Interviewer: The target is a bacterial phospholipase/carboxylesterase/thioesterase domain-containing protein, possibly just one domain of it: MTQLLETIEIETAPNPTAAVIWMHGLGADGNDFAPVVPELELRDLPAIRFIFPHAQMMPVTINNGYVMRAWYDVTYGDLEGESDKRADEKGVRASQAAIEMLIAQENQRGIKTRNIPGGHFKLPHPWPGQTPPGGQDNRYC

The starting binder is this nanobody, numbered sequentially along its chain: QVQLVESGGGLVQAEGSLRLSCLVSGDTSGVLEIGWYRQAPGKQREFVARIMIGFGPTYADSVRGRFTISKDNSKKTLYLQMGSLQPEDTAVYYCRLLSRRAYWGQGTQVTVSS

A model of the two together, with the target as the first chain:
């Protein structure tokens, strides 16, 4: 049974009308980027609910199977590969479904999907030029 | 970590234009916001413009309509197109990238003569 991921939430003002789901990097957790919120320049923006989910614990191949928070497994093929060659298709789809459940929760809380930037995520590759261990530090943009 | 290098500053006459560039290198995972600040002699550093991922650009009132911020992800470069420049725009312009922490460039001087 799939459950909502545990999250950290920060609201920039009461009654948010937009939300940002911000995924952490491989081996981190939802605390990874939460401290950035006070440093943002938010003039002219609506009230935003920032949502920092914690990924599931799983063994990660490039780290000798060590168990850590990850959105999907990272393999040696991923490190050489190249943008579209993810070995862990099941992991990617599971994380995508988990994020879609968070989006649905925000819809129930009154925030429409169009006000959740990146609400239709595929987990993107890291920024070009990133190599190990940078497989999963994905933030939709 | 992250390194930011500004370029494109210089001396320009009032009503002129300049385009500033900020080349971003290093680990840029987790970037949420990137923008421009400026500091005129004897004044505090002030906000000019920024792009927040997932939202449109935001501008300081003093530059709205004259300046345009944009970025090119393939070149890892942030731009500030400055038009209708006035002597009051004279300052050192800094690029700032916000990820796990704030990163600042070294600045590029813009001088607008009357």
């Amino acid at each position: 049974m799939t459950q909502l991921l545990e999250t950290i939430e920060i609201e920039t003002a009461p009654n948010p009308t937009a939300a940002v789901i911000w995924m952490h990097g491989l081996g981190a957790d939802g605390n990874d980027f939460a401290p950035v919120v006070p440093e943002l320049e938010l003039r002219d923006l609506p009230a935003i609910r920032f949502i920092f989910p914690h990924a599931q614990m799983m063994p990660v191949t490039i780290n000798n199977g060590y168990v850590m928070r990850a959105w999907y497994d990272v393999t040696y093929g991923d490190l050489e590969g190249e943008s579209d060659k993810r070995a862990d298709e099941k992991g990617v789809r599971a994380s995508q479904a988990a994020i879609e459940m968070l989006i649905a929760q925000e819809n129930q809380r009154g925030i429409k999907t169009r006000n959740i930037p990146g609400g239709h995520f595929k987990l993107p590759h890291p920024w070009p030029g990133q190599t190990p261990p940078g497989g999963q530090d994905n933030r939709y943009c | 970590q992250v390194q930011l290098v500004e370029s494109g500053g210089g001396l320009v006459q009032a009503e002129g234009s300049l385009r500033l560039s900020c080349l971003v290198s290093g680990d840029t995972s987790g970037v949420l916001e990137i923008g421009w600040y400026r500091q005129a002699p004897g004044k505090q550093r002030e906000f000019v413009a920024r792009i927040m991922i997932g939202f449109g650009p935001t501008y300081a009132d003093s530059v709205r309509g004259r300046f345009t911020i944009s970025k090119d992800n393939s070149k890892k470069t942030l731009y500030l197109q400055m038009g209708s420049l006035q002597p009051e725009d004279t300052a050192v312009y800094y690029c700032r990238l916000l990820s796990r922490r704030a990163y600042w460039g070294q600045g590029t001087q813009v001088t607008v003569s009357s």

Designer: All structures and binding changes here come from a computer model that judges predicted interfaces, and none is measured.

Interviewer: How does a candidate with p.Asp27Trp in CDR1 and p.Ser99His in CDR3 fare?

Designer: It ranks far worse, so the starting design remains the template. The binder's Asp27 only grazes target Gln130, and its Ser99 grazes target Phe33 and Val36. The larger rings may not fit, but the candidate has no reliable placement, so neither can be singled out.

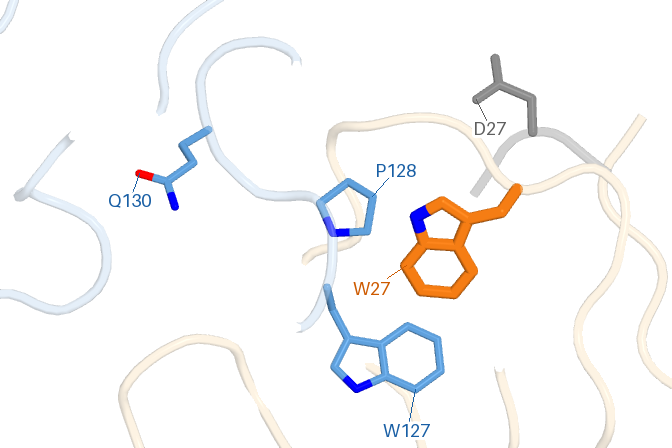
Substitution p.Asp27Trp is shown near target Trp127, Pro128 and Gln130, with the old side chain gray, the new one orange and target residues blue. Here and below, any dashes link polar atoms that lie close in one sampled model; only those that persist from model to model count as bonds in the text.

Interviewer: What about p.Ile53Val in CDR2?

Designer: That comes out ahead in the prediction and becomes the template. The binder's Ile53 has no consistent partner, whereas valine rests against Trp22, on a target strand. Being one carbon shorter may let it settle against the indole ring.

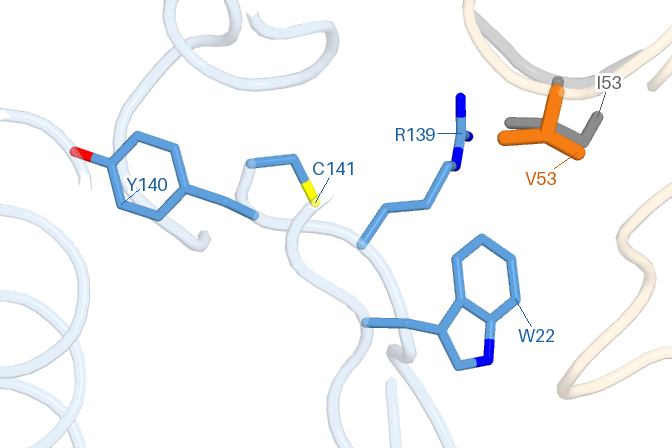
Substitution p.Ile53Val is shown with target Trp22, Arg139, Tyr140 and Cys141.

Interviewer: And p.Met52Ala in CDR2 with p.Ser99Thr?

Designer: The pair is predicted to be very damaging, and the template stays. The binder's Met52 reaches target Leu42 and Phe50, while Ser99 is peripheral. Alanine probably leaves a hydrophobic gap, though without a trustworthy model of the complex, threonine's part is unknown.

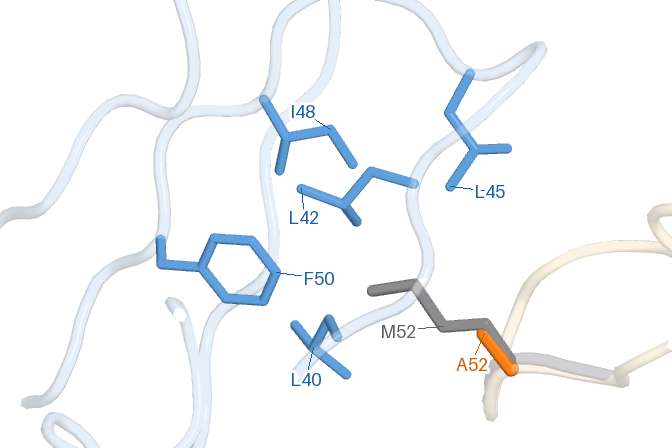
Substitution p.Met52Ala, laid onto the template's pose, is shown with target Leu40, Leu42, Leu45, Ile48 and Phe50.

Interviewer: What happens with p.Leu32Ile and p.Glu33Asp, both in CDR1?

Designer: The calculation strongly disfavors them. In the template, binder Leu32 touches target Trp22 and Val36, and binder Glu33 lies against target Leu40 and Glu41, hydrogen bonding to the latter's backbone. The candidate finds no convincing binding position. Earlier branching or a shorter reach could each spoil the fit.

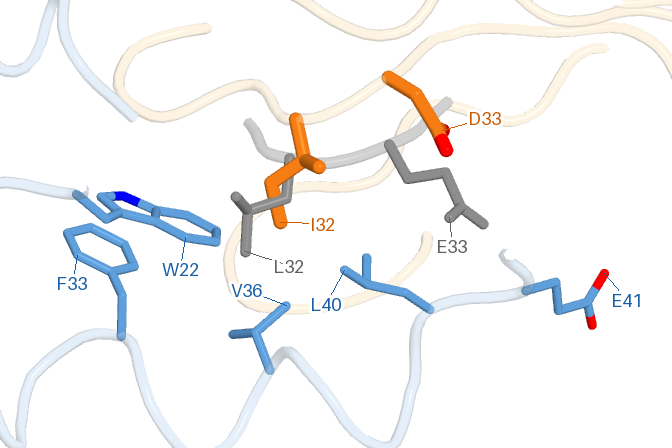
Substitutions p.Leu32Ile and p.Glu33Asp are shown with target Trp22, Phe33, Val36, Leu40 and Glu41.

Interviewer: How about p.Ser29Phe in CDR1 with p.Met52Leu?

Designer: The predicted effect is positive, and both enter the template. Binder Ser29 merely brushes target Asn138, but phenylalanine meets target Gly25, Phe33 and Gln136. Binder residue 52 trades target Leu42 and Phe50 for Leu45, and binder Thr58 loses a hydrogen bond to the target's Arg43 backbone. The added aromatic surface plausibly helps, though this candidate cannot separate the substitutions.

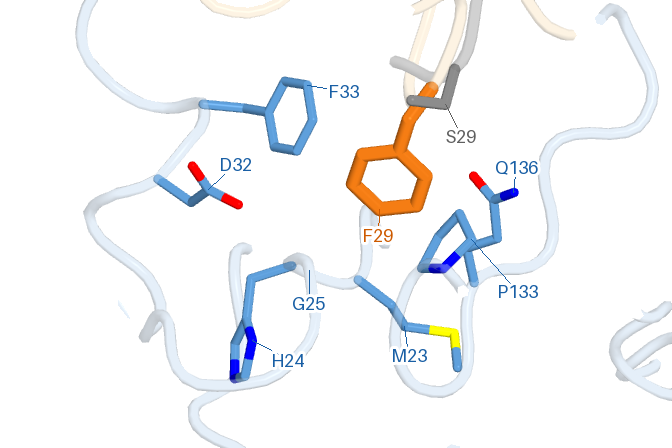
Substitution p.Ser29Phe is shown with target His24, Gly25, Phe33 and Gln136.

Interviewer: What do p.Leu32Gly and, in CDR2, p.Tyr59Phe do?

Designer: They rank worse and are dropped. Binder Leu32 contacts target Trp22 and Phe33, whereas glycine hardly reaches Trp22. The binder shifts, its Val31 meeting that tryptophan as its Val53 leaves. Either ring at binder position 59 only skims target Arg43 and Asp44, so the missing leucine is the likelier cause.

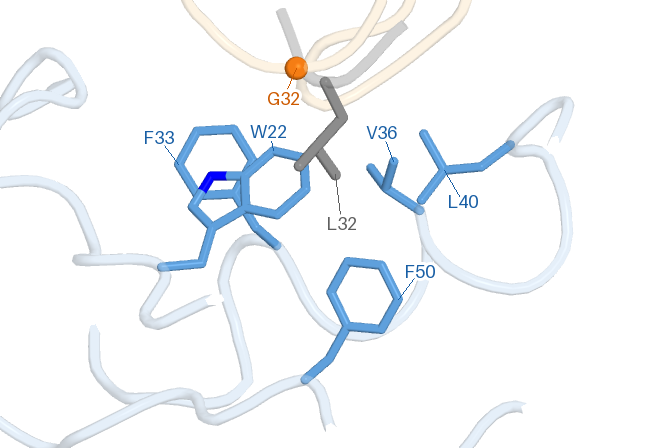
Substitution p.Leu32Gly is shown with target Trp22, Phe33 and Val36.

Interviewer: And p.Gly54Leu in CDR2?

Designer: It comes out far behind, so glycine stays. Binder Gly54 just brushes target Pro117, while leucine reaches target Val20 and Trp22. The binder moves, however. Its Leu32 and Leu52 gain target Val36 and Leu42, but its Glu33 loses target Leu40 and the Glu41 backbone hydrogen bond, and its framework Phe47 leaves Glu41. The extra bulk seems to cost more than it adds.

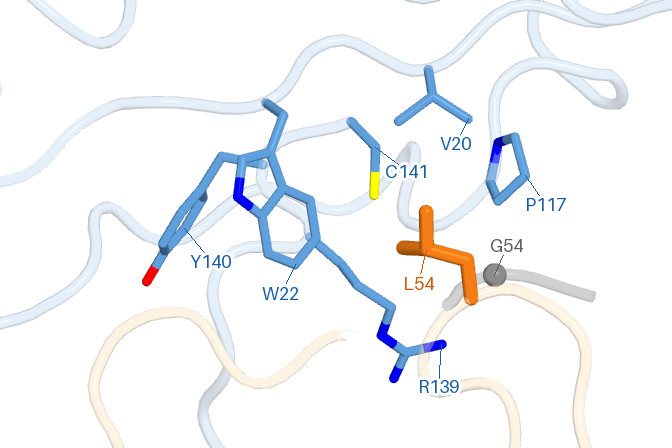
Substitution p.Gly54Leu is shown with target Val20, Trp22 and Pro117.

Interviewer: What is the verdict on p.Phe29Tyr?

Designer: It is disfavored by the calculation, and phenylalanine remains. Tyrosine keeps target Gly25 and Phe33, exchanges Gln136 for Asn138, and hydrogen bonds to Asn138 and the backbone of His24 and Gly25. Those bonds may not repay the cost of stripping water from the hydroxyl.

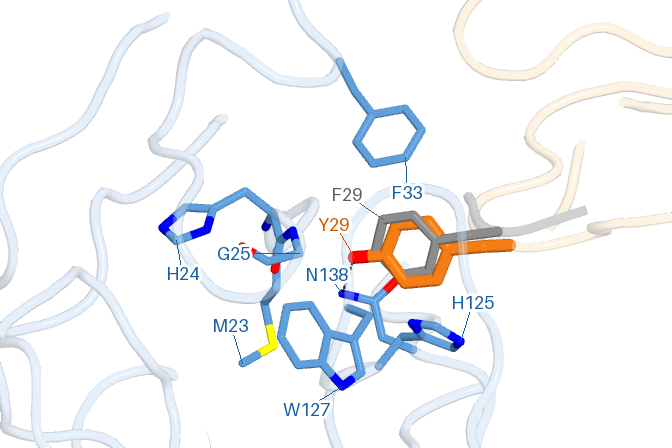
Substitution p.Phe29Tyr is shown with target His24, Gly25, Phe33 and Asn138.

Interviewer: How does p.Phe29Ser do alongside p.Arg100Lys in CDR3?

Designer: The predicted effect is strongly negative, leaving the template unchanged. Serine gives up target Gly25, Phe33 and Gln136 for glancing contact with Pro132 and Asp137. Lysine preserves arginine's contact with target Phe33 and its salt bridge to Asp32. That points toward the lost ring, without clearing lysine.

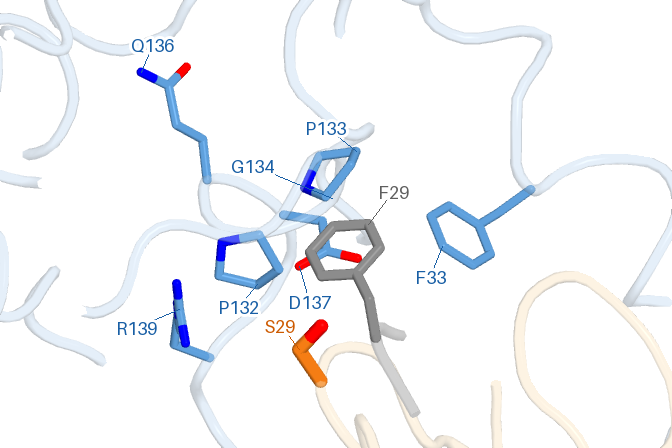
Substitution p.Phe29Ser is shown with target Phe33, Pro132, Gln136 and Asp137.

Interviewer: What about p.Arg96Lys and p.Arg100Trp, both in CDR3?

Designer: That candidate ranks far worse and is set aside. The binder's Arg96 hydrogen bonds to the target's Glu39 backbone, and its Arg100 pairs with target Asp32. Lysine offers fewer hydrogen bond donors and tryptophan has no charge. Either could matter, as no dependable arrangement emerges.

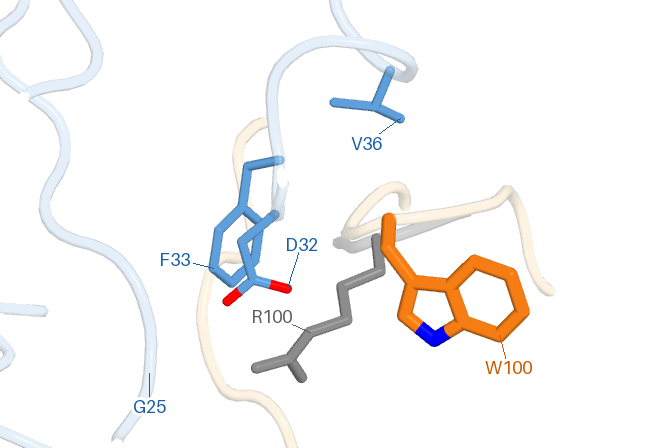
Substitution p.Arg100Trp, laid onto the template's pose, is shown with target Gly25, Asp32, Phe33 and Val36.

Interviewer: And p.Arg100Asn?

Designer: It falls behind in the prediction, so arginine is kept. Asparagine still touches target Asp32 and Phe33, but a neutral hydrogen bond replaces the salt bridge. Elsewhere, binder Leu52 gains target Leu40 and binder Arg50 loses target Leu45. A positive charge seems to suit the spot opposite Asp32.

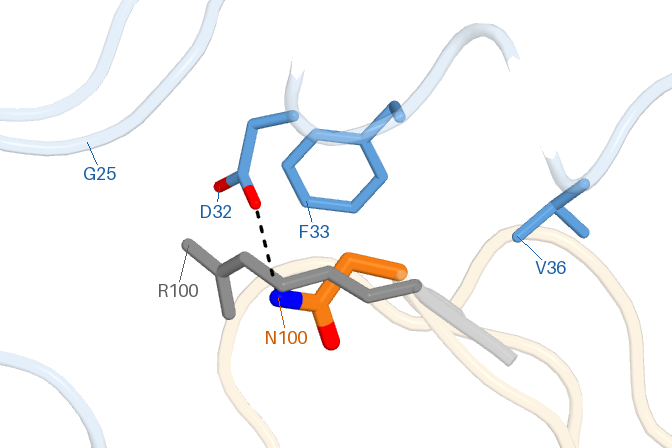
Substitution p.Arg100Asn is shown with target Asp32, Phe33 and Val36.

Interviewer: Where does p.Glu33Gln with p.Leu98Val in CDR3 land?

Designer: The pair is predicted to be advantageous and joins the template. Glutamine keeps glutamate's contacts with target Leu40 and Glu41, including the backbone hydrogen bond. Valine retains target Val36 and Leu40 but releases Glu39, which now forms a salt bridge with binder Arg96. Binder Leu52 also picks up target Leu40. The smaller valine may make room for that charge pair, although either substitution could be responsible.

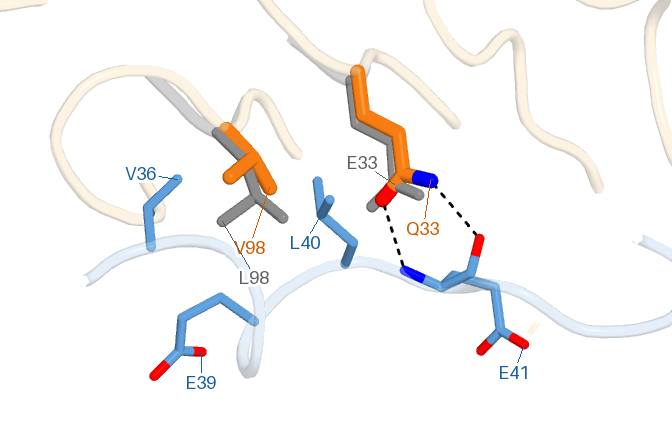
Substitutions p.Glu33Gln and p.Leu98Val are shown with target Val36, Glu39, Leu40 and Glu41.

Interviewer: What comes of p.Phe29Gln with p.Leu32Val?

Designer: They are heavily disfavored, and neither is kept. Glutamine abandons phenylalanine's partners, target His24, Gly25, Phe33 and Gln136, and only grazes Pro126. Valine, like leucine, touches target Trp22. The binder shifts, gaining a hydrogen bond from its Tyr37 to target Glu41 but bringing its Asp61 near the like-charged target Asp44. Binder Arg50, Val53 and Val98 lose target Leu45, Trp22 and Val36, respectively. Losing the ring again looks costly, though valine may contribute.

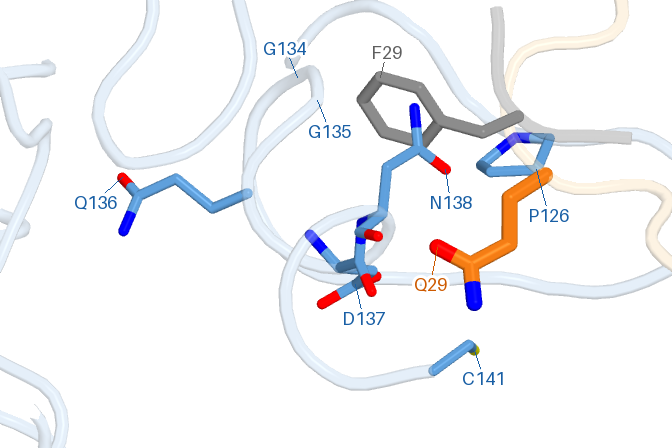
Substitution p.Phe29Gln is shown with target Pro126, Gln136 and Asn138.

Interviewer: What about reverting with p.Gln33Glu?

Designer: It is predicted to be tolerated, ranking about the same, and the template keeps glutamine. Both side chains touch target Leu40 and Glu41 and make the same backbone hydrogen bond. Charge seems to matter little here, which suggests that p.Leu98Val supplies the earlier pair's gain.

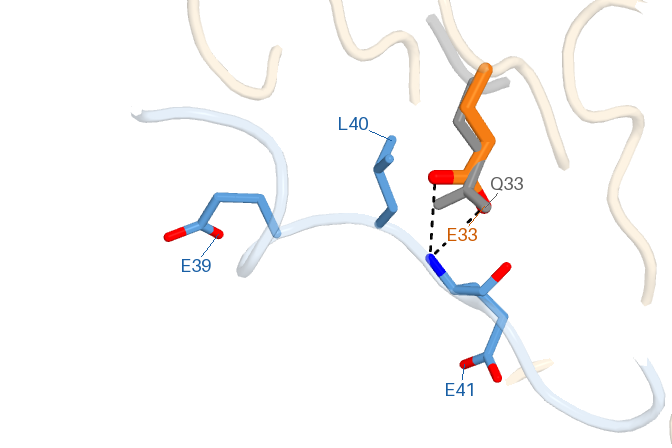
Substitution p.Gln33Glu is shown with target Glu39, Leu40 and Glu41.

Interviewer: And p.Val31Leu in CDR1 with p.Phe55Leu in CDR2?

Designer: They come out far behind, and the template stands. Binder Val31 scarcely meets target Trp22, but binder Phe55 covers a hydrophobic patch of target Ala18, Val20, Leu45, Ile48 and Pro117. Leucine may be too small for it, though the candidate's placement is too uncertain to assign blame.

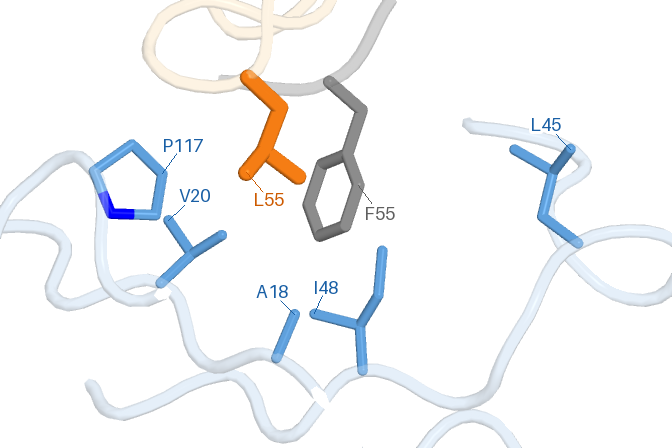
Substitution p.Phe55Leu is shown with target Ala18, Val20, Leu45, Ile48 and Pro117.

Interviewer: Which design is best overall?

Designer: The one carrying p.Ser29Phe, p.Glu33Gln, p.Met52Leu, p.Ile53Val and p.Leu98Val, which ranks far better than the start and has a confidently predicted interface: QVQLVESGGGLVQAEGSLRLSCLVSGDTFGVLQIGWYRQAPGKQREFVARILVGFGPTYADSVRGRFTISKDNSKKTLYLQMGSLQPEDTAVYYCRLVSRRAYWGQGTQVTVSS

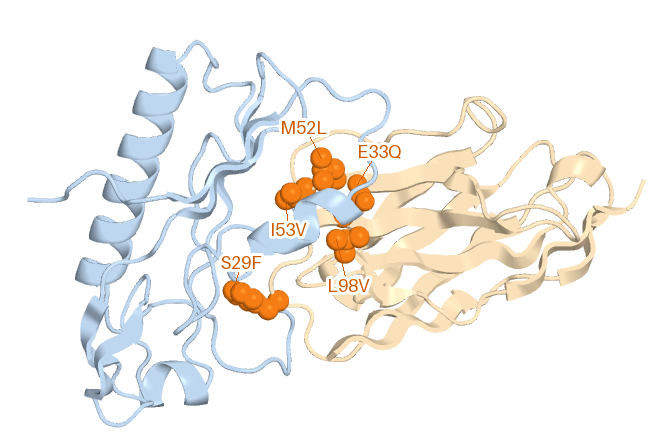
The whole final complex is shown with the target pale blue, the binder pale orange and side chains that differ from the start as orange spheres.

Interviewer: What does this target want from a binder?

Designer: The predictions favor well-fitted hydrophobic side chains. On the binder, that means phenylalanine at 29 against target Gly25 and Phe33, and compact valines at 53 against target Trp22 and at 98 against target Val36 and Leu40. The best design also has Leu32 on target Trp22, Leu52 on target Leu40 and Phe55 over the patch around target Val20 and Ile48, though these are never varied alone.

For polar contacts, the predictions favor binder Arg100 opposite target Asp32, with either glutamine or glutamate at 33 reaching the target's Glu41 backbone. Binder Arg96 pairs with target Glu39, binder Arg64 with target Asp44, and binder Arg50 bonds to the backbone of target Glu41 and Arg43, although their individual worth is untested.

The calculation argues against bulk at binder position 54, polar replacements for Phe29 and removing the charge at 100, and more tentatively against trimming 32, 52 or 55. Extra contacts alone do not ensure better predicted binding, particularly when they displace existing ones.